A minibinder for a corrinoid adenosyltransferase

The target is a corrinoid adenosyltransferase from Halanaerobiaceae, or possibly one domain of it. Its site lies mainly along the helix and loop at the end of the sequence, where nonpolar side chains run among charged ones.

Target sequence: MSSIATKRGDKGKTSLLSGERVLKSDPQVEAYGVIDELNSWLGLARVKCDYSDIKEIIYKIQKDLFILAGELASRQKEAKDQIGKSHLDYLESNLECYQAEFNFTGFTVPGQSELGSYLDISRTICRRAERRIAAAEEENNITFSELVHKYVNRLSDVIYILSRTADKRELVTAVTEEVIKAMESEEN

The starting binder has 68 residues and four helices: MTWEEIMEKIDNMEDWQKELHNELTFEVMKKKYPELTDEEIEELLKKVFIDRISKEEYHRLLKEFLNR

In silico complex, binder last:
């Protein structure tokens, strides 16, 4: 490999998986570009996360997002791998697990914790990806799998519940640190 | 934060949060005071978090356990 900079994108165009050259503003390019952005923010959340269960879930989702991005970059059935029922089931089982274990009620203001904030940003980007996927279907006159739509919709719910869980856990960690400081100090 | 303010924050935790807090605190105490047994650490933490002894009383008991 002689250079990372191929310059094939310099004229405002890029390639779909088919090799078809399209504008960088193409709705499909925008859709998988938002998925790439989502994946990067989830990566930051994962790096900053100290909870092994949440880290493992994020990493699995990140790997599956490559499959989704490839599918979004394809015309019709060209993608080698596609979002399937097992990917959706993974999201649904985790959503059920965390809802049953944690009592979440009402609205919360984003920004309760650093980790929860990265996950809230990721959630909003996931919702933007959903809109871009729909736009790509309309503008390019294509239809993605029903499982793609279900997956992205459910993914935003999973990210939401992980964010709320992170906020609650970060509160415990912060309070515990203050307790330890108080127990170590004889000062009032 | 004061001792009382910290106890109030613990009181506002859900049960699973209290359990996590107890586990984290225990592990810190175990690392800091390797000469204390698990049972001694548990007793100290029970007196602090359940019996709600004062900060002064906690330090007195800790010194007592360390000096025997």
């Amino acid at each position: 490999m002689s250079s990372i900079a191929t310059k094939r994108g310099d004229k405002g165009k890029t390639s779909l998986l088919s090799g078809e050259r399209v504008l960088k503003s193409d709705p499909q390019v925008e859709a998988y570009g938002v998925i790439d952005e989502l994946n990067s923010w989830l990566g930051l959340a994962r790096v900053k996360c100290d909870y092994s269960d949440i880290k493992e879930i994020i990493y699995k989702i990140q790997k599956d997002l490559f499959i989704l991005a490839g599918e979004l970059a394809s015309r019709q059935k060209e993608a080698k791998d596609q979002i399937g029922k097992s990917h959706l089931d993974y999201l649904e089982s985790n959503l059920e697990c965390y809802q049953a274990e944690f009592n979440f009620t009402g609205f919360t203001v984003p920004g309760q914790s650093e980790l929860g904030s990265y996950l809230d940003i990721s959630r909003t980007i996931c919702r933007r990806a959903e809109r871009r996927i729909a736009a790509a279907e309309e503008e390019n006159n294509i239809t993605f799998s029903e499982l793609v739509h279900k997956y992205v919709n459910r993914l935003s719910d999973v990210i939401y519940i992980l964010s709320r869980t992170a906020d609650k856990r970060e509160l415990v960690t912060a309070v515990t640190e203050e307790v330890i400081k108080a127990m170590e100090s004889e000062e009032n | 934060m004061t001792w009382e303010e910290i106890m109030e924050k613990i009181d506002n935790m859900e049960d699973w949060q209290k359990e996590l807090h107890n586990e984290l605190t225990f592990e810190v105490m175990k690392k800091k005071y390797p000469e204390l047994t698990d049972e001694e650490i548990e007793e100290l933490l029970k007196k602090v978090f359940i019996d709600r002894i004062s900060k002064e009383e906690y330090h007195r008991l800790l010194k007592e356990f360390l000096n025997r």

Every structure and binding effect described here is computed rather than measured. Each mutant is built from, and compared with, the best design so far, called the incumbent.

1. What does F49M do in the binder's third helix? It is expected to leave affinity about the same, so the incumbent stays. Phe49 rests against target Val179, whereas methionine only grazes it, suggesting that this contact contributes little.

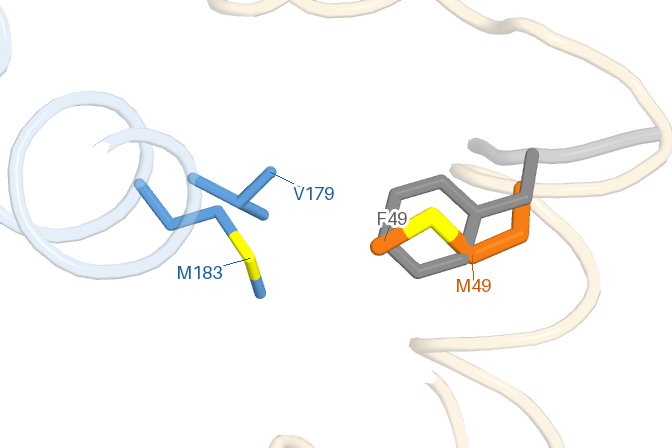
F49M is shown with the old side chain gray, the new one orange, and target Val179 and Met183 blue. Each close-up shows one of several predicted models, with close polar atoms joined by dashes; some don't hold up in repeat predictions, and the text doesn't count them.

2. How do E14V and K55A fare together? The mutant is expected to be a weaker binder and is dropped. Loop residue Glu14 loses its salt bridge to target Lys168, and binder Gln17 its hydrogen bond to that lysine's backbone. Ala55 touches target Asn188 but cannot replace Lys55's hydrogen bonds to the target backbone at Ala182, Ser185 and Glu187. Either swap could be responsible.

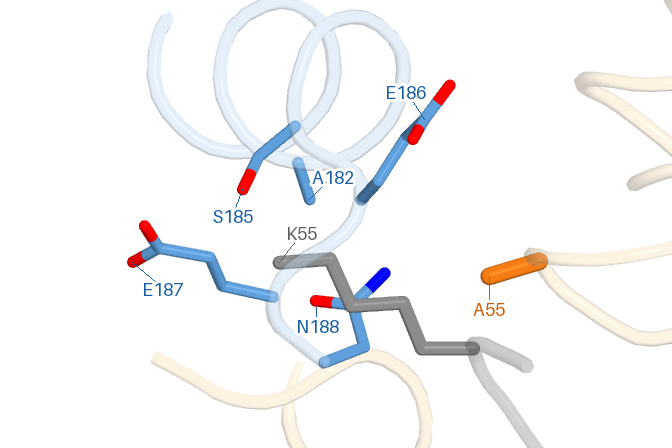
K55A is shown with target Ala182, Ser185, Glu187 and Asn188.

3. What about K63Q, in the binder's fourth helix? Predicted affinity hardly moves, and the incumbent stands. Lys63 only brushes target Glu186, and glutamine finds no lasting partner, so there was probably little to lose.

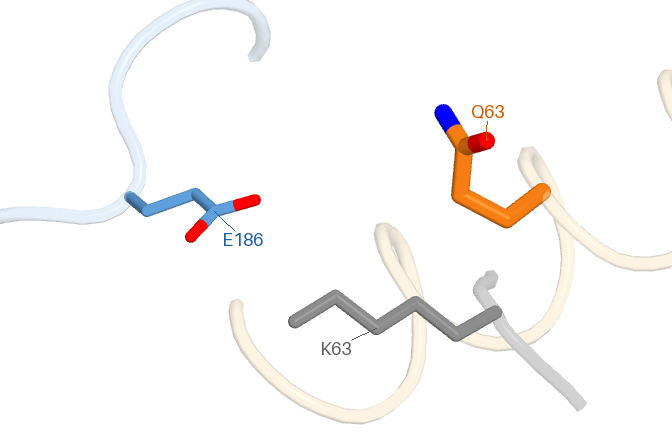
K63Q appears beside target Glu186.

4. What happens when K32E reverses a charge in the second helix? Affinity is expected to hold roughly steady, and the swap is not kept. A salt bridge with target Glu184 gives way to neighbouring negative charges. These would normally repel, so the contacts do not explain the result.

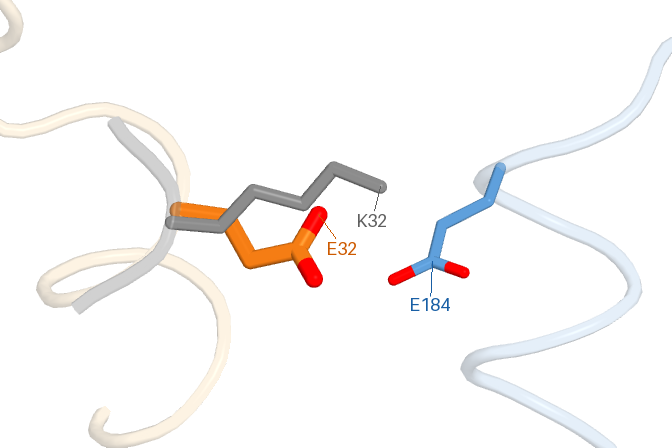
K32E appears beside target Glu184.

5. Where do M1Q and L20F take the design? Expected affinity stays level, leaving the incumbent in place. Gln1 hydrogen-bonds to target Glu178, which methionine lay against, and Phe20 reaches beyond target Val172 to Tyr51 and Arg169. However, binder Gln17 loses its hydrogen bond and binder Met29 leaves target Met183, so gains and losses may cancel.

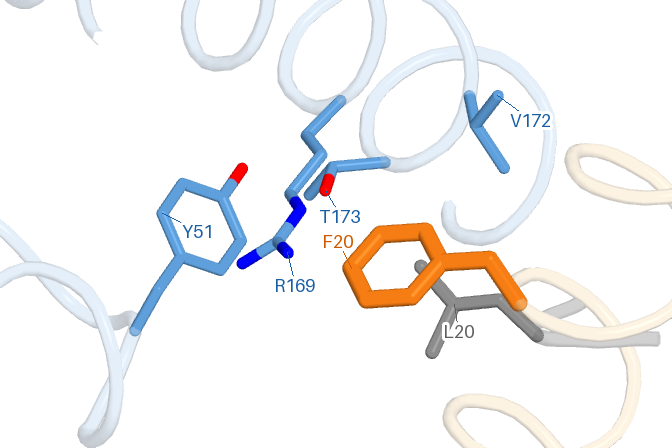
L20F is shown among target Tyr51, Arg169, Val172 and Thr173.

6. And if M1I is paired with E14W? This mutant is expected to be a far weaker binder and is discarded. Met1 lay against target Glu178, and Glu14 paired with target Lys168. Tryptophan cannot form that salt bridge, but with no reliable placement of the mutant on the target, the cause remains uncertain.

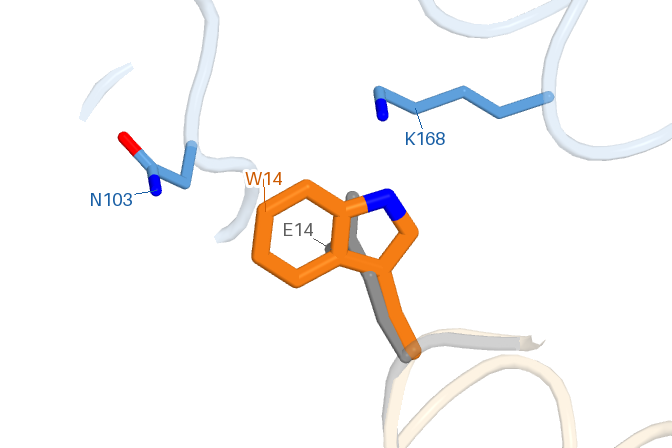
E14W is overlaid on the incumbent's pose beside target Asn103 and Lys168.

7. What comes of combining M13F, K55Q and E56K? Together they are expected to enhance affinity, and the mutant becomes the incumbent. Loop residue Phe13 keeps methionine's contacts with target Val172 and Val175 and adds Leu171, a nonpolar patch that plausibly suits a broad ring. In the fourth helix, Gln55 retains only the backbone hydrogen bond to target Ala182, while Lys56 meets target Glu187, where glutamate had no stable partner. Binder Ile10 also gains target Val175, and binder Val48 and Phe49 gain target Met183. No single swap can take the credit.

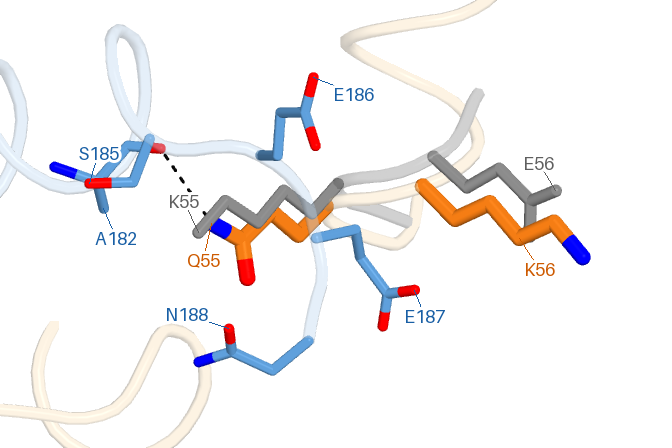
K55Q and E56K are shown with target Ala182, Ser185 and Glu187.

8. How does this incumbent respond to M1Y with F49I? The pair is expected to reduce affinity sharply and is set aside. Met1 touched target Glu178, and Phe49 lay against target Val179 and Met183. The mutant's modelled position is too uncertain to show what replaces those contacts or which swap matters.

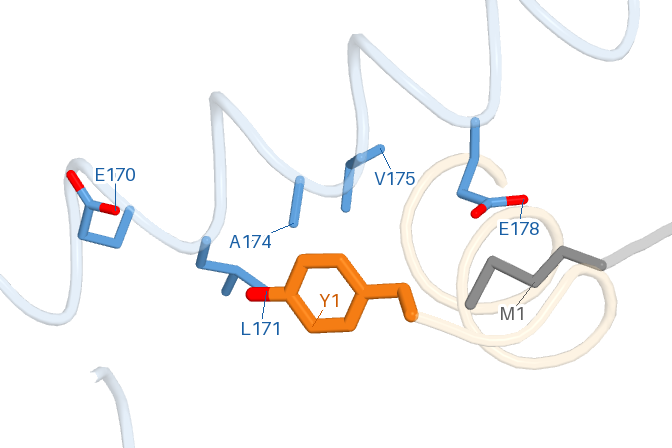
M1Y is overlaid on the incumbent's pose near target Leu171, Ala174, Val175 and Glu178.

9. What follows from E14K and L20A? A much weaker binder is expected, so neither is kept. Lys14 cannot pair with the likewise positive target Lys168 and merely skims target Asn103, while Ala20 scarcely reaches target Val172, which leucine covered. Lost charge pairing and lost nonpolar contact may both contribute.

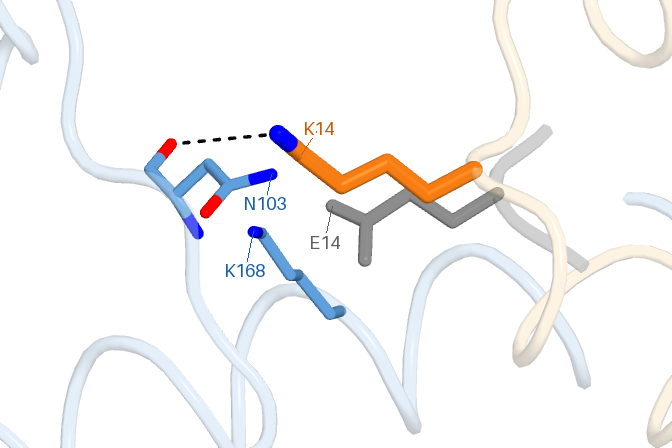
E14K appears with target Asn103 and Lys168.

10. What does H21T do in the second helix? It is expected to reduce affinity greatly, and the incumbent stays. His21 hydrogen-bonds to target Thr176 and nestles against it and Val179. Threonine is shorter and less suited to a helix, which may explain the loss, although no dependable bound arrangement emerges.

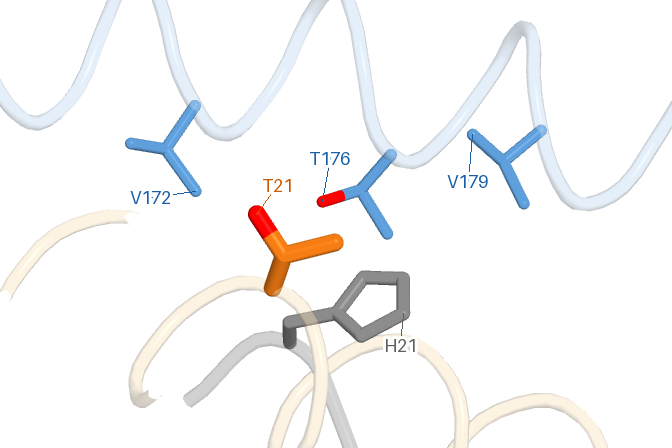
H21T is shown with target Val172, Thr176 and Val179.

11. What if that position takes H21L, alongside K56R? This mutant is expected to be a stronger binder and takes over as incumbent. Leu21 gives up the hydrogen bond and settles against target Val175 and Thr176, while Arg56 loses lysine's contact with target Glu187. The hydrogen bond thus looks dispensable when a helix-friendly, nonpolar side chain fills the space, though the swaps' effects cannot be separated.

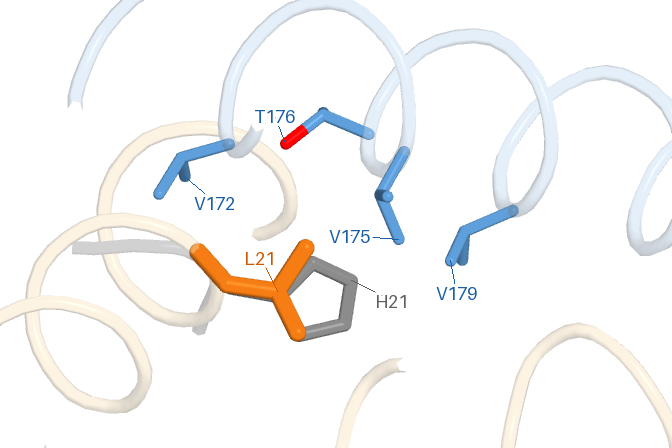
H21L is shown with target Val172, Val175, Thr176 and Val179.

12. How do F13V, T25L and H59Q work together? They are expected to reduce affinity steeply and are dropped. Val13 keeps target Leu171 but loses Val172 and Val175. Leu25 trades threonine's contact with target Met183 for Val179 and Ile180. Gln59 still hydrogen-bonds to the backbone of target Met183, but lacks histidine's bond to Ser185 and its close fit against Met183 and Glu186. Thinner coverage of both patches is a plausible cause.

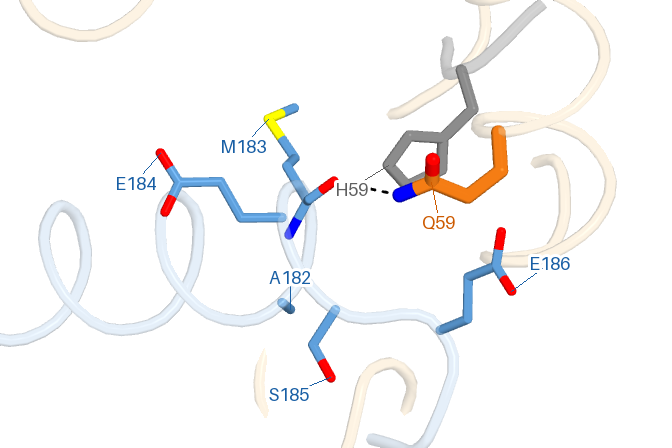
H59Q appears beside target Ala182 through Glu186.

13. Does removing a hydroxyl with Y58F change anything? Affinity is expected to be much the same, and tyrosine stays. Either ring leans from the fourth helix onto target Met183, suggesting that the hydroxyl adds little.

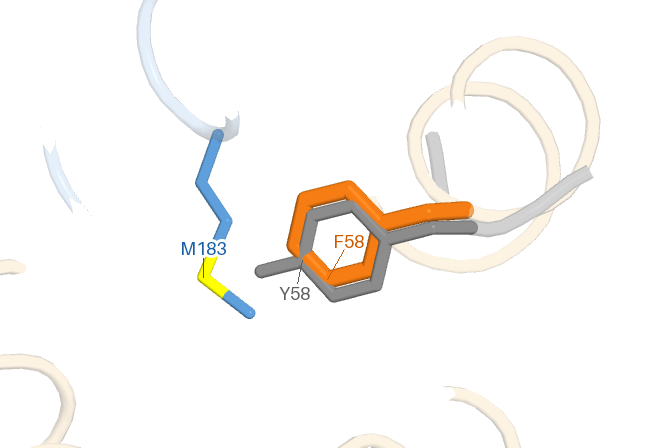
Y58F appears beside target Met183.

14. What about E14G, L20V and L45F at once? The mutant is expected to be a far weaker binder and goes no further. Gly14 loses both the salt bridge to target Lys168 and contact with target Asn103, and may loosen its loop. Val20 still meets target Val172, and Phe45, in the third helix, engages target Met183 more fully than leucine did. Position 14 is the likeliest culprit, but it is not isolated.

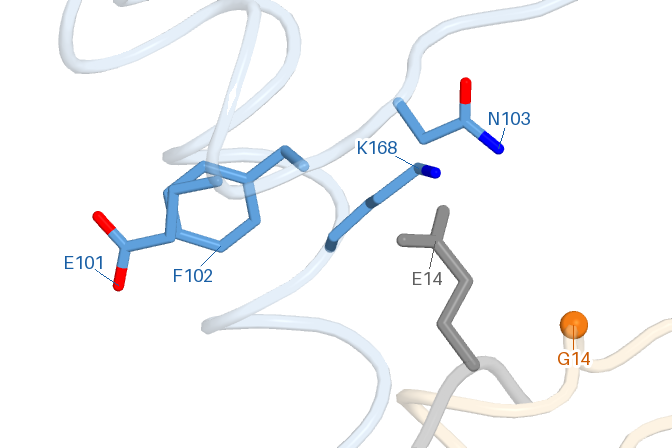
E14G is shown with target Glu101, Phe102, Asn103 and Lys168.

15. How does Q55M compare? No real change in affinity is expected, so glutamine remains. In this incumbent it hydrogen-bonds to the backbone of target Ala182 and Ser185, whereas methionine lies against Ala182 and Met183. Nonpolar contact may compensate for the lost bonds.

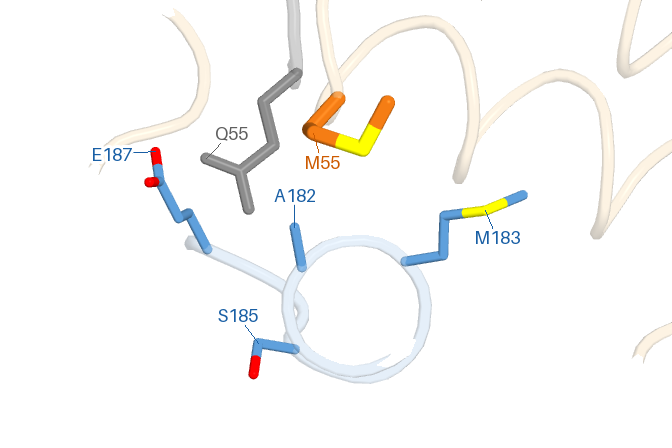
Q55M is shown with target Ala182, Met183, Ser185 and Glu187.

16. What does L20M do on its own? It is expected to enhance affinity and is carried forward. From the second helix, Met20 keeps leucine's contact with target Val172 and adds target Arg169. Phenylalanine also reached that arginine without a net predicted gain, though in a different background, so methionine's flexibility may matter as well as its reach.

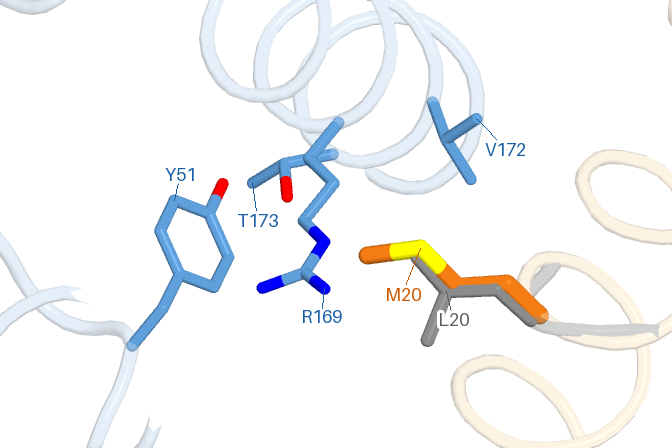
L20M is shown among target Tyr51, Arg169, Val172 and Thr173.

17. And L21P, next door? It is expected to reduce affinity severely, so leucine stays. Leu21 sits against target Val175 and Thr176, while the mutant cannot be placed with any certainty. Proline lacks the backbone hydrogen that a helix relies on and probably distorts this one.

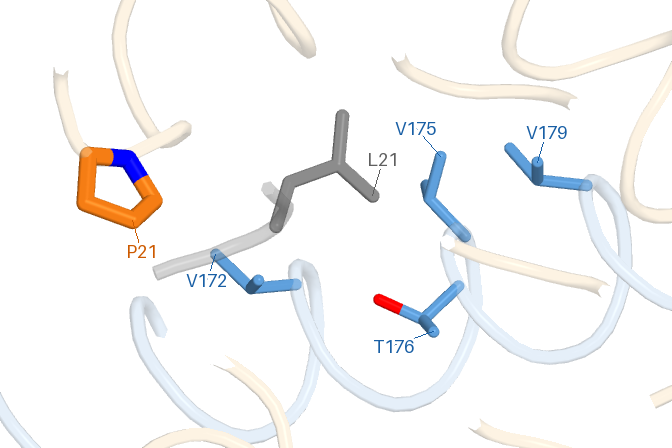
L21P is overlaid on the incumbent's pose near target Val172, Val175, Thr176 and Val179.

The best design overall carries M13F, L20M, H21L, K55Q and E56R relative to the start, and is expected to be a far stronger binder.

Its sequence is: MTWEEIMEKIDNFEDWQKEMLNELTFEVMKKKYPELTDEEIEELLKKVFIDRISQREYHRLLKEFLNR

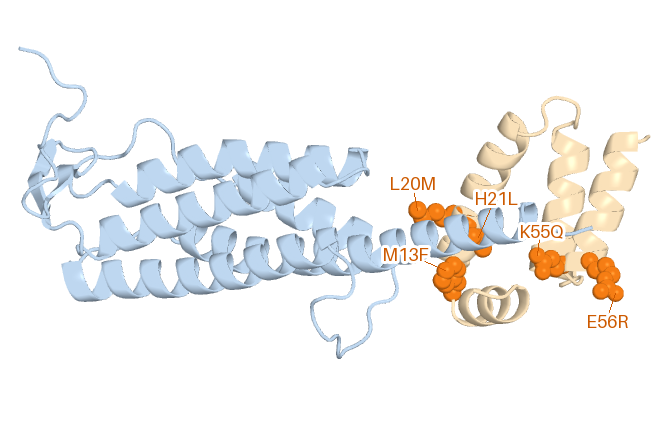
The final complex shows the target in pale blue and the binder in pale orange, with side chains that differ from the start as orange spheres.

What, then, does this target want? The predictions favor generous nonpolar coverage of its helix: binder Phe13 over target Leu171, Val172 and Val175, a long, flexible Met20 against target Arg169 and Val172, and Leu21 against target Val175 and Thr176. Of these swaps, only L20M is tested alone. Binder Trp3, Tyr58 and His59 gather around target Met183, with phenylalanine serving about as well at position 58.

At the edges, they favor an acidic binder residue 14 facing target Lys168, and a residue 55 long enough to reach target Ala182. Every mutant lacking Glu14 is predicted to be weaker, although each carries other swaps. The predictions argue against threonine or proline at binder position 21 and, less directly, against small side chains at 13 and 20, while positions 32 and 63 tolerate the charge changes tried.